# Editing a nanobody against a KTSC domain

The surface this nanobody covers is mostly helical, with a stretch of strand and a bit of loop alongside, and it mixes oily and aromatic side chains with acidic ones. It belongs to a KTSC domain-containing protein from Alphaproteobacteria.

Target sequence: MTYVQSSALEQVSYDSDAQTLVATFRDSGRTYVYDDVPMEVYDGLLFADSLGAYFNTHIRDRFLYREI

Starting nanobody: EVQLQASGGGLVQAGGSLRLSCAASGRSFSDYATAWFRQAPGKEREFVTAIGLSGSYSSYTDSVKGRFTISRDNAKNTVYLEMNSLKPEDTAVYYCATFRASSRFRTRTESTYDYWGQGTQVTVSS

Co-folded model of the target and the binder:
């Protein structure tokens, strides 16, 4: 059985003053910075049952971002 | 560095109430998720409750749901645990712990937390 989770998060950090979320994805190893992410959105990710599902629904295409 | 001070413990009769405080110094709490853990004599330390950065999200172990309430006041760098309807089995040393919001999404797991306060004793007499 092949495990595939293309949106799986390896690492996330959040700065509430800057409202920036930094995410590294497990399968690509790529890191992105998301701008203007409200604290409540990050809290939702922290407590989500499925981190990938929450990220895809509430973050992935909702905020400006750049690869770093 | 974050330094945490847990306080508010004491001796209380079953059915009574206590409010614990976890005060942070050195840094603002606004980037930190905070939890309470407890350790009864002879037992492993266990998760009690956790609260997110904004205070809008929290979780509780099943045995305290409906009786305990976690809250935070970021202006005072303090997290509170209001414990109502206390039972003798709630007797334990209560530890607050925190971690900077990062890749650690297992809010119920001890190893997620970087900074730990000294415990405060809660004793519930029957």
């Amino acid at each position: 059985m092949t495990y595939v989770q293309s949106s799986a998060l390896e690492q996330v950090s959040y700065d509430s003053d800057a409202q920036t979320l930094v995410a590294t994805f497990r399968d690509s190893g790529r890191t992105y910075v998301y701008d203007d992410v409200p604290m409540e959105v990050y809290d939702g990710l922290l407590f989500a049952d499925s981190l990938g599902a929450y990220f895809n629904t509430h973050i992935r295409d909702r905020f400006l971002y750049r690869e770093i | 560095e974050v330094q945490l001070q847990a306080s508010g413990g004491g001796l209380v009769q079953a059915g009574g109430s206590l409010r614990l405080s976890c005060a942070a110094s050195g840094r603002s709490f606004s980037d930190y998720a905070t939890a309470w853990f407890r350790q009864a004599p002879g037992k492993e330390r266990e998760f009690v409750t956790a609260i997110g950065l904004s205070g809008s999200y929290s979780s509780y172990t099943d045995s305290v749901k409906g009786r305990f309430t976690i809250s935070r006041d970021n202006a005072k760098n303090t997290v509170y645990l209001e414990m109502n309807s206390l039972k003798p089995e709630d007797t334990a040393v209560y530890y607050c712990a925190t971690f900077r919001a990062s890749s650690r999404f297992r809010t119920r797991t001890e190893s997620t937390y970087d900074y730990w306060g000294q415990g405060t004793q809660v004793t519930v007499s029957s």

All the structures and effects here are computational predictions, and none has been confirmed by experiment. Each mutant is built on the running best and compared with it. Residues are numbered sequentially along each chain, with no antibody numbering scheme, and CDR1, CDR2 and CDR3 are the nanobody's binding loops.

## 1. What do Phe99→Leu and Ser102→Pro do?

Both edits fall in CDR3. The starting nanobody has no reliable modelled position on the target, so neither old residue has known contacts. The pair is predicted to be tolerated. With a smaller hydrophobe and a stiffer backbone, the binder is still unplaced, and the start remains the running best.

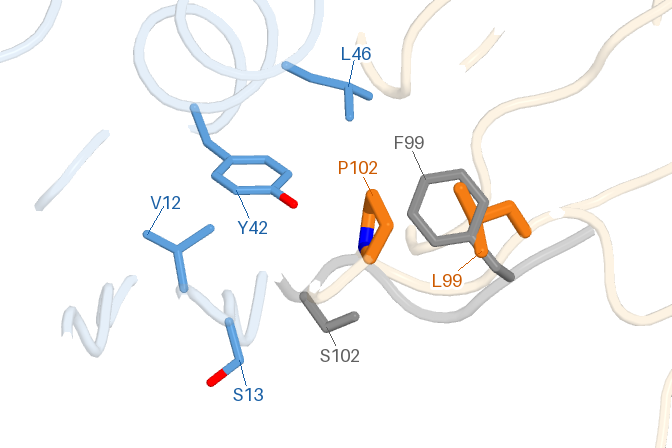
Ser102→Pro and Phe99→Leu by target Val12, Tyr42 and Leu46, with old side chains gray, new ones orange and target residues blue. In every panel, a dashed line is a polar contact in that particular model; some don't hold up in repeat predictions, and the text doesn't count them.

## 2. What about Ser30→Lys, Leu53→Glu and Arg100→Gln?

These edits change the charge of CDR1, CDR2 and CDR3 respectively, again at positions without known partners. The modelled interface neither improves nor deteriorates. No dependable arrangement emerges, so the mutant teaches little about charge and is set aside.

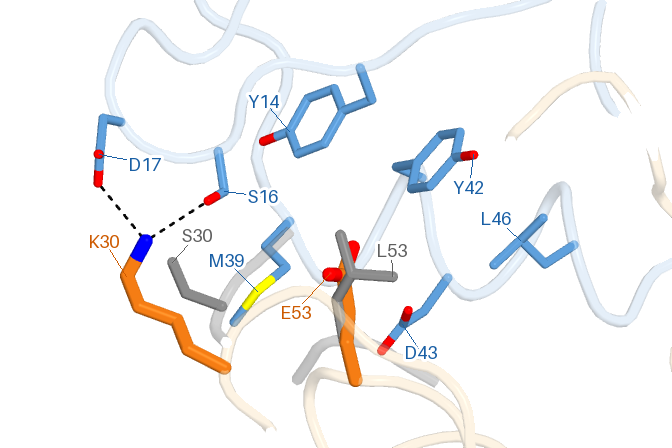
Leu53→Glu and Ser30→Lys, with target Ser16, Asp17, Met39 and Asp43.

## 3. Does Ser103→Thr matter?

This edit adds a methyl group to a CDR3 serine whose contacts are still unknown. It is predicted to be harmless. The binder's position stays uncertain, and the start is retained.

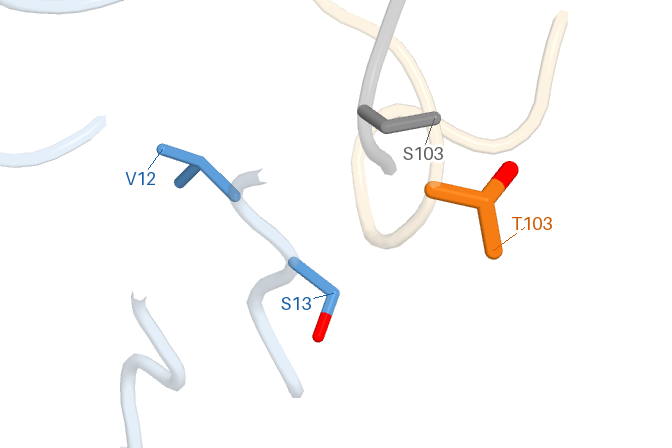
Ser103→Thr by target Val12 and Ser13, with the two designs superimposed.

## 4. What comes of Thr107→Val?

Thr107 lies further along CDR3, also without an assignable partner. Valine keeps its shape but has a methyl in place of the hydroxyl. The result is a predicted gain, and this mutant becomes the running best.

The binder now has a defined position, with Val107 against target Phe47. An aromatic ring is probably a better neighbour for a methyl than for a hydroxyl, which is costly to strip of water.

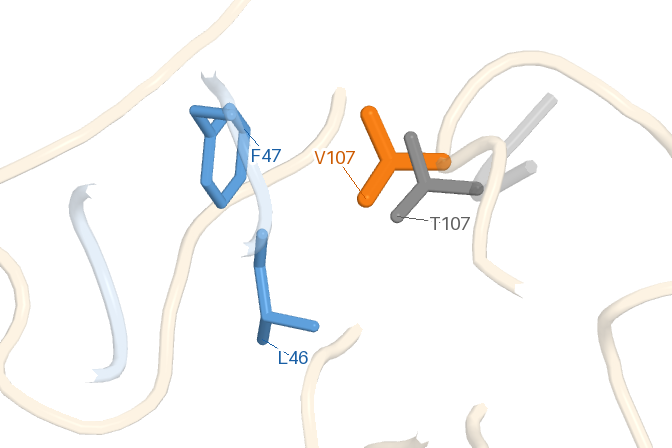
Thr107→Val beside target Leu46 and Phe47.

## 5. How does Gly52→Tyr fare?

Gly52, in CDR2, just brushes target Asp43 and Phe47. With tyrosine there, the modelled interface deteriorates sharply. The binder can no longer be placed reliably, which suggests that the ring has no room where the loop meets the helix. Glycine stays.

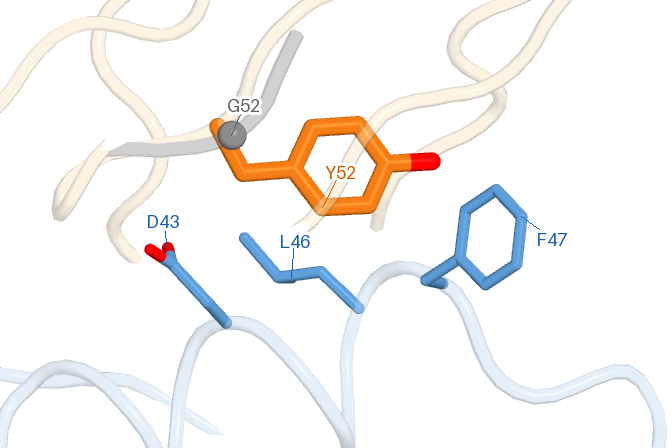
Gly52→Tyr with target Asp43, Leu46 and Phe47.

## 6. And Gly52→Val?

The same glycine, lightly touching target Asp43 and Phe47, now receives a compact, branched side chain. This is predicted to be severely damaging. The defined position is lost again, so even modest bulk may be too much, or the loop may need a backbone shape that glycine adopts most easily.

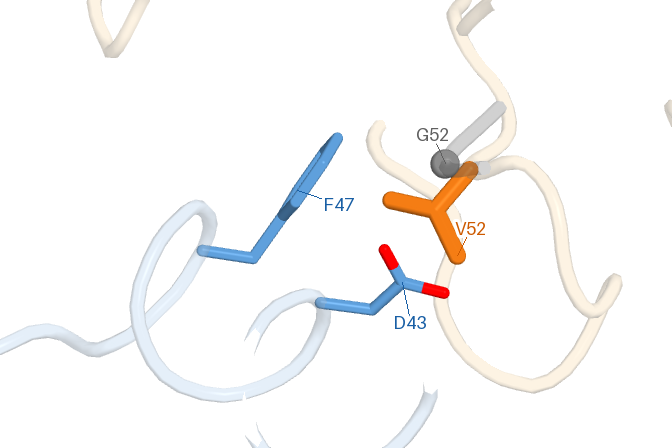
Gly52→Val with target Asp43 and Phe47.

## 7. What happens with Gly52→Asn, Leu53→Tyr and Ser59→Lys?

All three are in CDR2. Next to Gly52, Leu53 rests on target Met39 and Tyr42 and hydrogen-bonds through its backbone to target Asp43, while Ser59 lies against target Phe47. Together the edits give a predicted loss and are dropped. The model finds no trustworthy placement, as with the other replacements of Gly52, though any of the three could contribute.

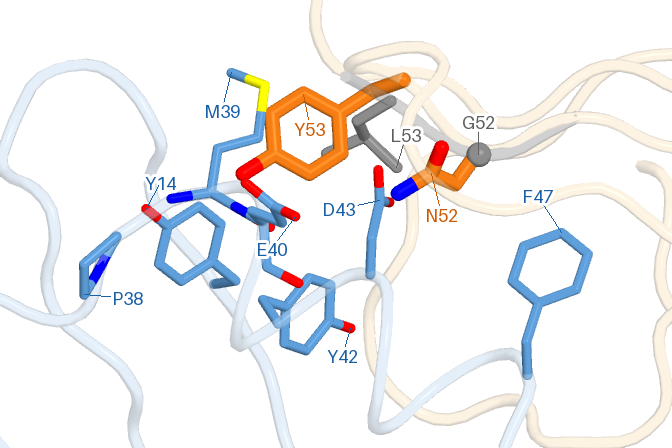
Leu53→Tyr and Gly52→Asn, overlaid on the earlier design's pose, with target Met39, Tyr42, Asp43 and Phe47.

## 8. What do Ser102→Asp, Ser103→Thr and Arg104→Tyr bring?

In this stretch of CDR3, Ser102 grazes target Val12 and Tyr42. Ser103 sits against target Gln11 and shares a backbone hydrogen bond with target Val12, and Arg104 has no consistent partner. The modelled interface improves, and all three edits enter the running best.

Asp102 now pairs backbone to backbone with target Tyr14, and Thr103 makes only light contact. Tyr104 takes over the backbone bond to target Val12, nestles among target Val12, Leu46 and Leu51, and forms a backbone hydrogen bond with target Tyr42. Binder Ala101 and Phe105 give up their packing on target Tyr42 and Leu51, respectively. A ring filling a hydrophobic patch is a plausible explanation, but this mutant cannot apportion the credit.

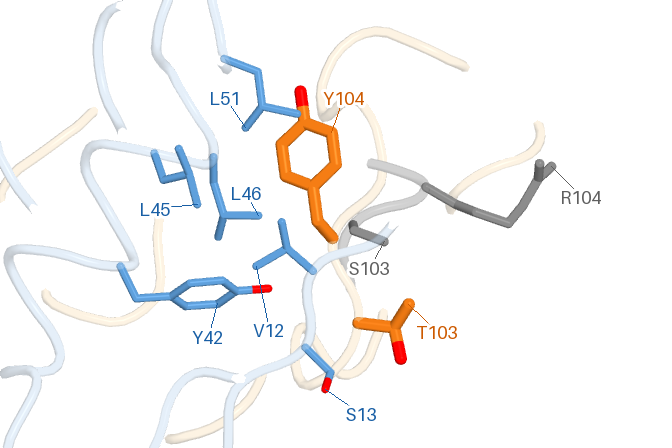
Arg104→Tyr and Ser103→Thr among target Val12, Tyr42, Leu46 and Leu51, with the two designs superimposed.

## 9. How do Ser56→Arg, Tyr57→Arg and Val107→Tyr play out?

In CDR2, Ser56 skims target Asp43, and Tyr57 lies across target Glu40, Asp43, Gly44 and Phe47. Val107 meets that same phenylalanine from CDR3. The combination is predicted to be harmful and is not kept.

Arg56 forms a salt bridge with target Glu40. Arg57 keeps most of the tyrosine's neighbours and hydrogen-bonds to target Tyr54, and Tyr107 still meets Phe47. These contacts do not explain the loss, though a flexible arginine may cover the helix less well than a flat ring.

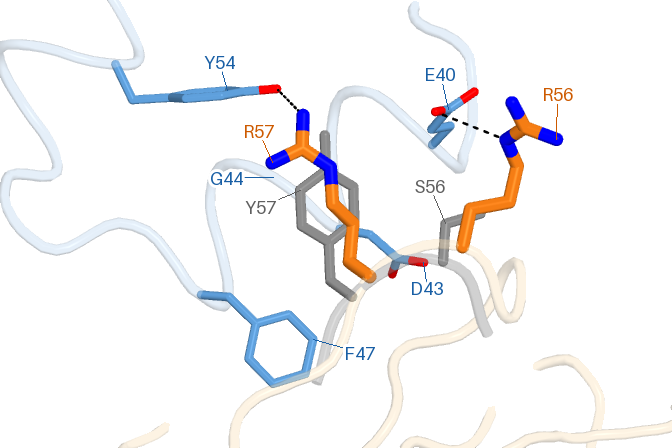
Tyr57→Arg and Ser56→Arg with target Glu40, Asp43, Phe47 and Tyr54.

## 10. What follows from Asp102→Ser, Thr103→Ser and Val107→Ile?

Asp102 holds the backbone bond to target Tyr14, Thr103 lightly touches target Val12, Ser13 and Tyr42, and Val107 leans on target Phe47. Restoring the serines while enlarging the valine yields a predicted loss, so the running best stands.

Ile107 still reaches Phe47, but the bond to Tyr14 disappears, as does the one between binder Tyr104 and target Tyr42. The residues flanking Tyr104 may help hold CDR3 in register with the target's strand.

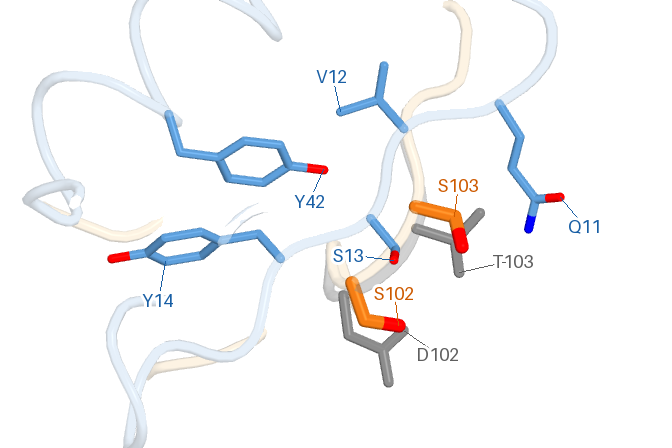
Asp102→Ser and Thr103→Ser along target Val12, Ser13 and Tyr14.

## 11. What does Gly52→Tyr do with the remodelled CDR3?

Gly52 still sits at the fringe of target Asp43 and Phe47. The edit gives a large predicted loss and is discarded. Once more the binder lacks a credible placement, so the new CDR3 contacts apparently cannot compensate.

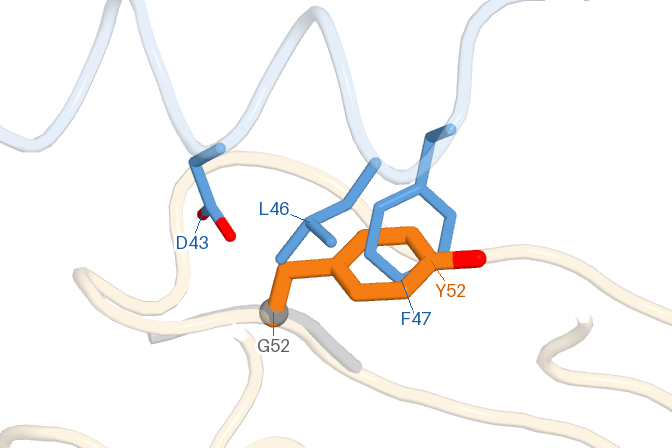
Gly52→Tyr, overlaid on the earlier design's pose, with target Asp43, Leu46 and Phe47.

## 12. What is the effect of Tyr104→Gly?

This edit removes the CDR3 ring that lies among target Val12, Leu46 and Leu51. It is predicted to be damaging, and tyrosine is retained.

Gly104 only skims target Tyr42 and Leu46, and the position's backbone hydrogen bonds are gone. Binder Ala101 now packs against target Tyr42, and Phe105 against target Val12 and Leu51, without making up the difference. As a single edit, this supports the idea that Tyr104 anchors the loop.

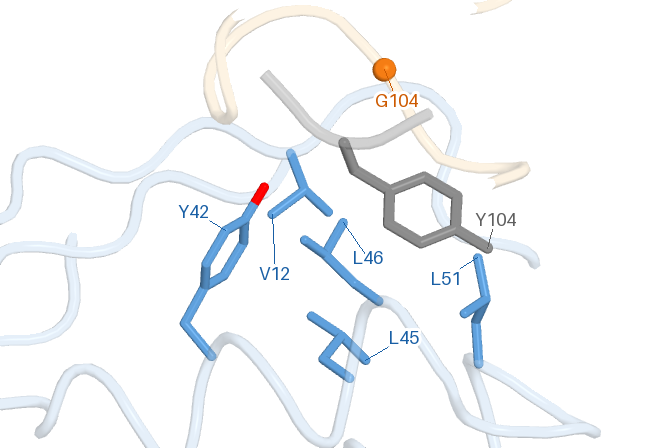
Tyr104→Gly with target Val12, Tyr42, Leu46 and Leu51.

## 13. Where do Leu53→Ile and Ser54→Glu lead?

In CDR2, Leu53 contacts target Met39, Tyr42 and Asp43, and Ser54 contacts target Met39 and Asp43. Both make backbone hydrogen bonds to Asp43, and the serine's side chain bonds to it too. The pair is predicted to be tolerated, leaving the running best unchanged.

Ile53 keeps similar hydrophobic packing. Glu54 loses the side-chain bond and brings a like charge near Asp43, but the backbone bonds survive and binder Gly55 adds another, which may offset the repulsion.

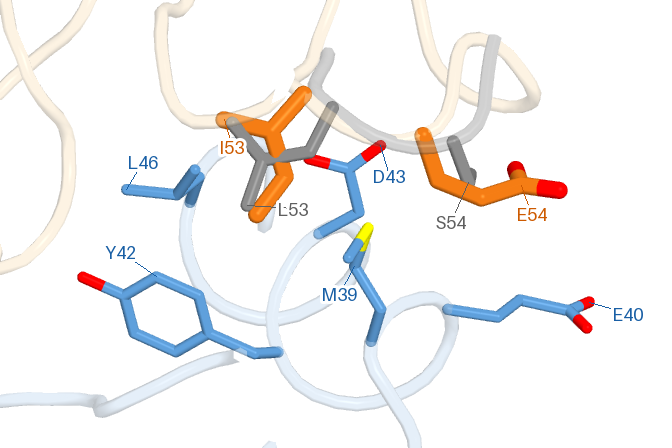
Leu53→Ile and Ser54→Glu with target Met39, Glu40, Tyr42 and Asp43.

## 14. What do Gly52→Lys and Tyr57→Trp do together?

Both edits enlarge CDR2, where Gly52 brushes target Asp43 and Phe47 and Tyr57 spans the helix from target Glu40 to Phe47. The modelled interface deteriorates badly, and neither is kept. The binder's placement becomes unreliable. Losing the glycine could account for that alone, so tryptophan cannot be judged separately.

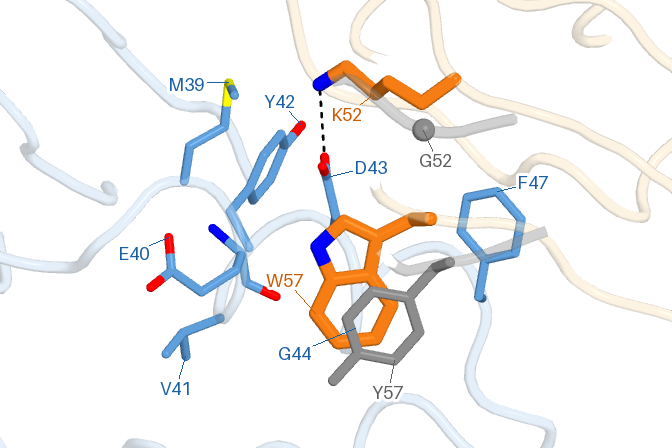
Tyr57→Trp and Gly52→Lys with target Glu40, Asp43, Gly44 and Phe47.

## 15. How about Asp31→Glu, Leu53→Ala and Ser58→Ala?

Asp31 in CDR1 hydrogen-bonds to target Ser16. In CDR2, Leu53 covers target Met39, Tyr42 and Asp43, and Ser58 grazes target Phe47. This set is predicted to be harmful and goes no further.

Glu31 keeps its bond but comes close to the like-charged target Asp17. Ala53 retains the backbone bond to Asp43 yet packs only against Met39, and binder Ala101 loses a backbone bond with Tyr42. Ala58 changes little. Thinner packing and charge repulsion are both plausible causes.

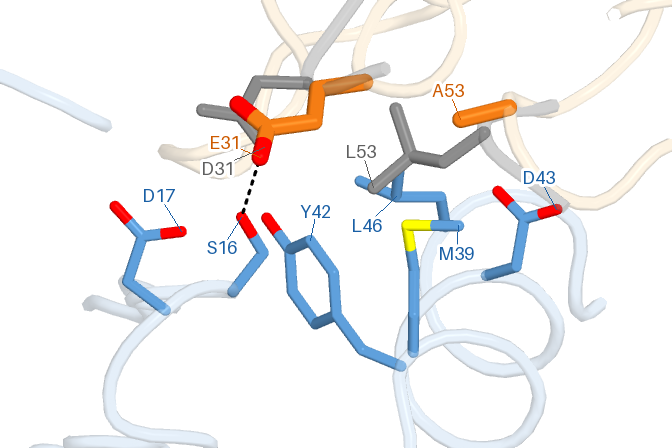
Leu53→Ala and Asp31→Glu with target Ser16, Asp17, Met39 and Tyr42.

## 16. What results from Gly55→Asp, Tyr57→Asn and Asp102→Glu?

In CDR2, Gly55 lightly touches target Asp43 and Tyr57 lies along the helix. In CDR3, Asp102 pairs with the backbone of target Tyr14. A steep predicted loss follows, and the edits are dropped. No reliable complex remains to inspect, but adding an acid near Asp43 and removing a broad aromatic contact could each be costly.

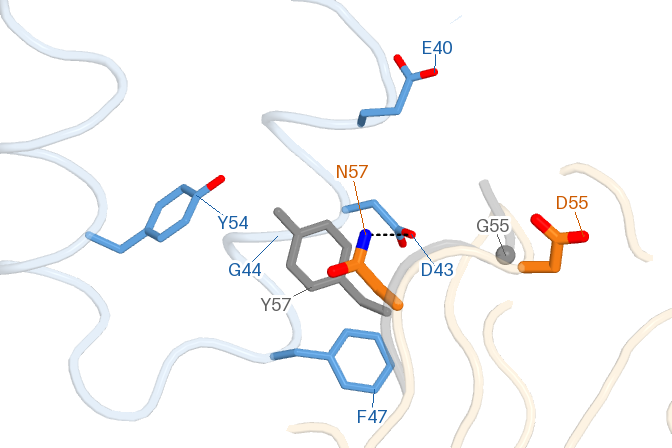
Tyr57→Asn and Gly55→Asp with target Glu40, Asp43 and Phe47.

## 17. What does Ser54→Thr change?

Ser54 in CDR2 rests on target Met39 and bonds to target Asp43 through both backbone and side chain. Threonine is predicted to be advantageous and joins the running best.

Thr54 preserves those contacts and adds a hydrogen bond to target Glu40, which binder Ser56 now bonds to as well. The branched side chain may steady the loop while keeping a hydroxyl available to the acids.

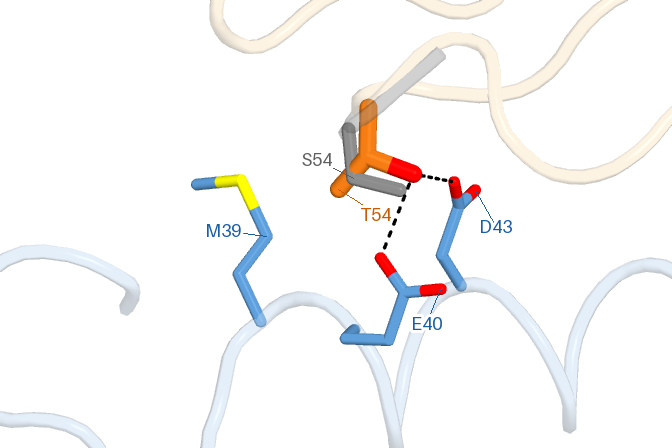
Ser54→Thr with target Met39, Glu40 and Asp43.

## 18. How does Asp102→Trp turn out?

Asp102 in CDR3 engages target Tyr14 through its backbone. With a large aromatic side chain here, the modelled interface deteriorates, so aspartate stays. Trp102 keeps the same backbone bond, which leaves the loss unexplained by the contacts.

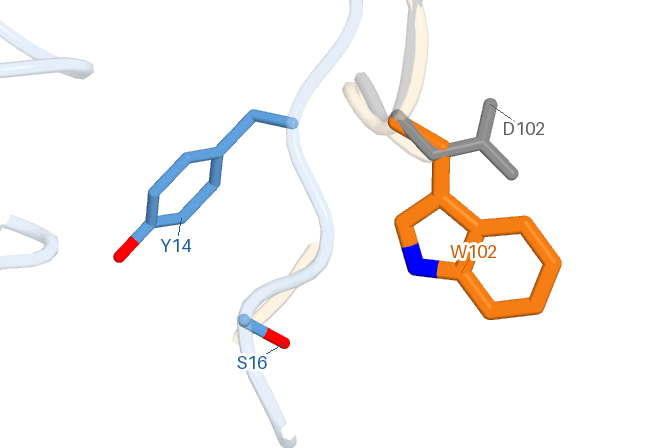
Asp102→Trp near target Tyr14 and Ser16.

## 19. What do Ser56→Lys and Phe105→Arg do?

Ser56 in CDR2 hydrogen-bonds to target Glu40, while Phe105 in CDR3 makes only glancing contact with target Leu46. The pair brings a large predicted gain and becomes the running best.

Lys56 lies against Glu40 and forms a salt bridge with it, whereas Arg105 remains peripheral. Positive charge plausibly suits this acidic surface, but neither edit is tested alone. Arg56 made the same bridge in mutant 9, a predicted loss, so the bridge is no guarantee.

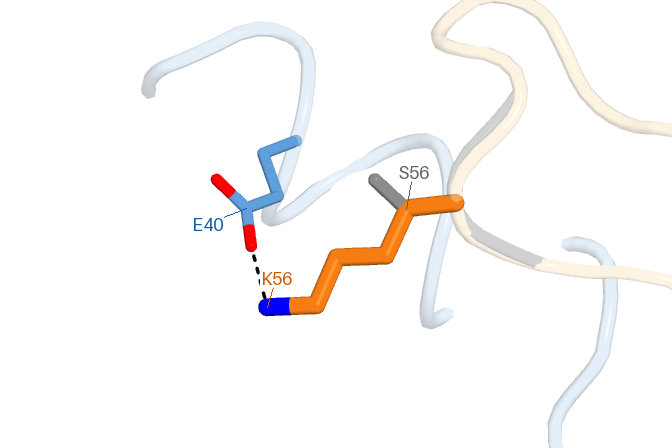
Ser56→Lys beside target Glu40.

## The resulting design

Mutant 19 is the best overall, with a confidently modelled interface and a large predicted gain over the start. It carries Ser54→Thr, Ser56→Lys, Ser102→Asp, Ser103→Thr, Arg104→Tyr, Phe105→Arg and Thr107→Val.

Final nanobody: EVQLQASGGGLVQAGGSLRLSCAASGRSFSDYATAWFRQAPGKEREFVTAIGLTGKYSSYTDSVKGRFTISRDNAKNTVYLEMNSLKPEDTAVYYCATFRADTYRRVRTESTYDYWGQGTQVTVSS

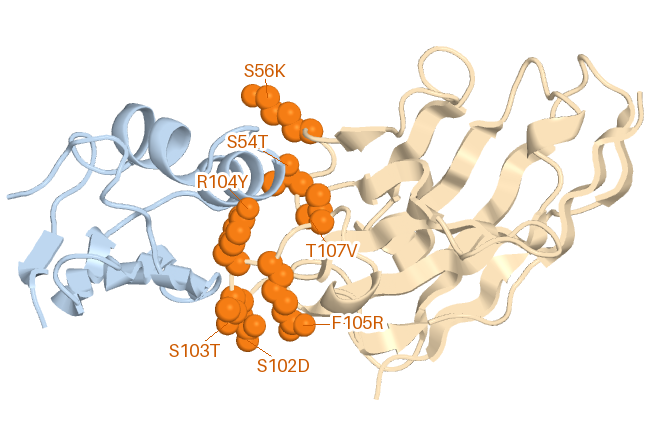
The final complex, with the target pale blue, the binder pale orange and side chains that differ from the start as orange spheres.

## What this target wants from a binder

The predictions favor a CDR2 that fits closely against the target's helix. Binder position 53 suits a hydrophobe such as leucine on target Met39 and Tyr42, and Tyr57 supplies a broad ring from target Glu40 to Phe47. Threonine at 54 hydrogen-bonds to target Asp43, and lysine at 56 complements Glu40, although its own share of the predicted gain is unknown.

In CDR3, they favor tyrosine at 104, packed among target Val12, Leu45, Leu46 and Leu51, with aspartate at 102 and threonine at 103 before it. Backbone bonds from this loop to target Val12, Tyr14 and Tyr42 accompany that packing. A small hydrophobe, valine, suits position 107, which joins binder Ala50, Tyr57 and Ser59 around target Phe47.

Above all, the predictions argue against replacing binder Gly52. They also disfavor stripping the ring from 104 and putting tryptophan at 102. Shrinking Leu53, replacing Tyr57 and adding an acid at 55 deserve caution too, though that evidence comes only from combined edits.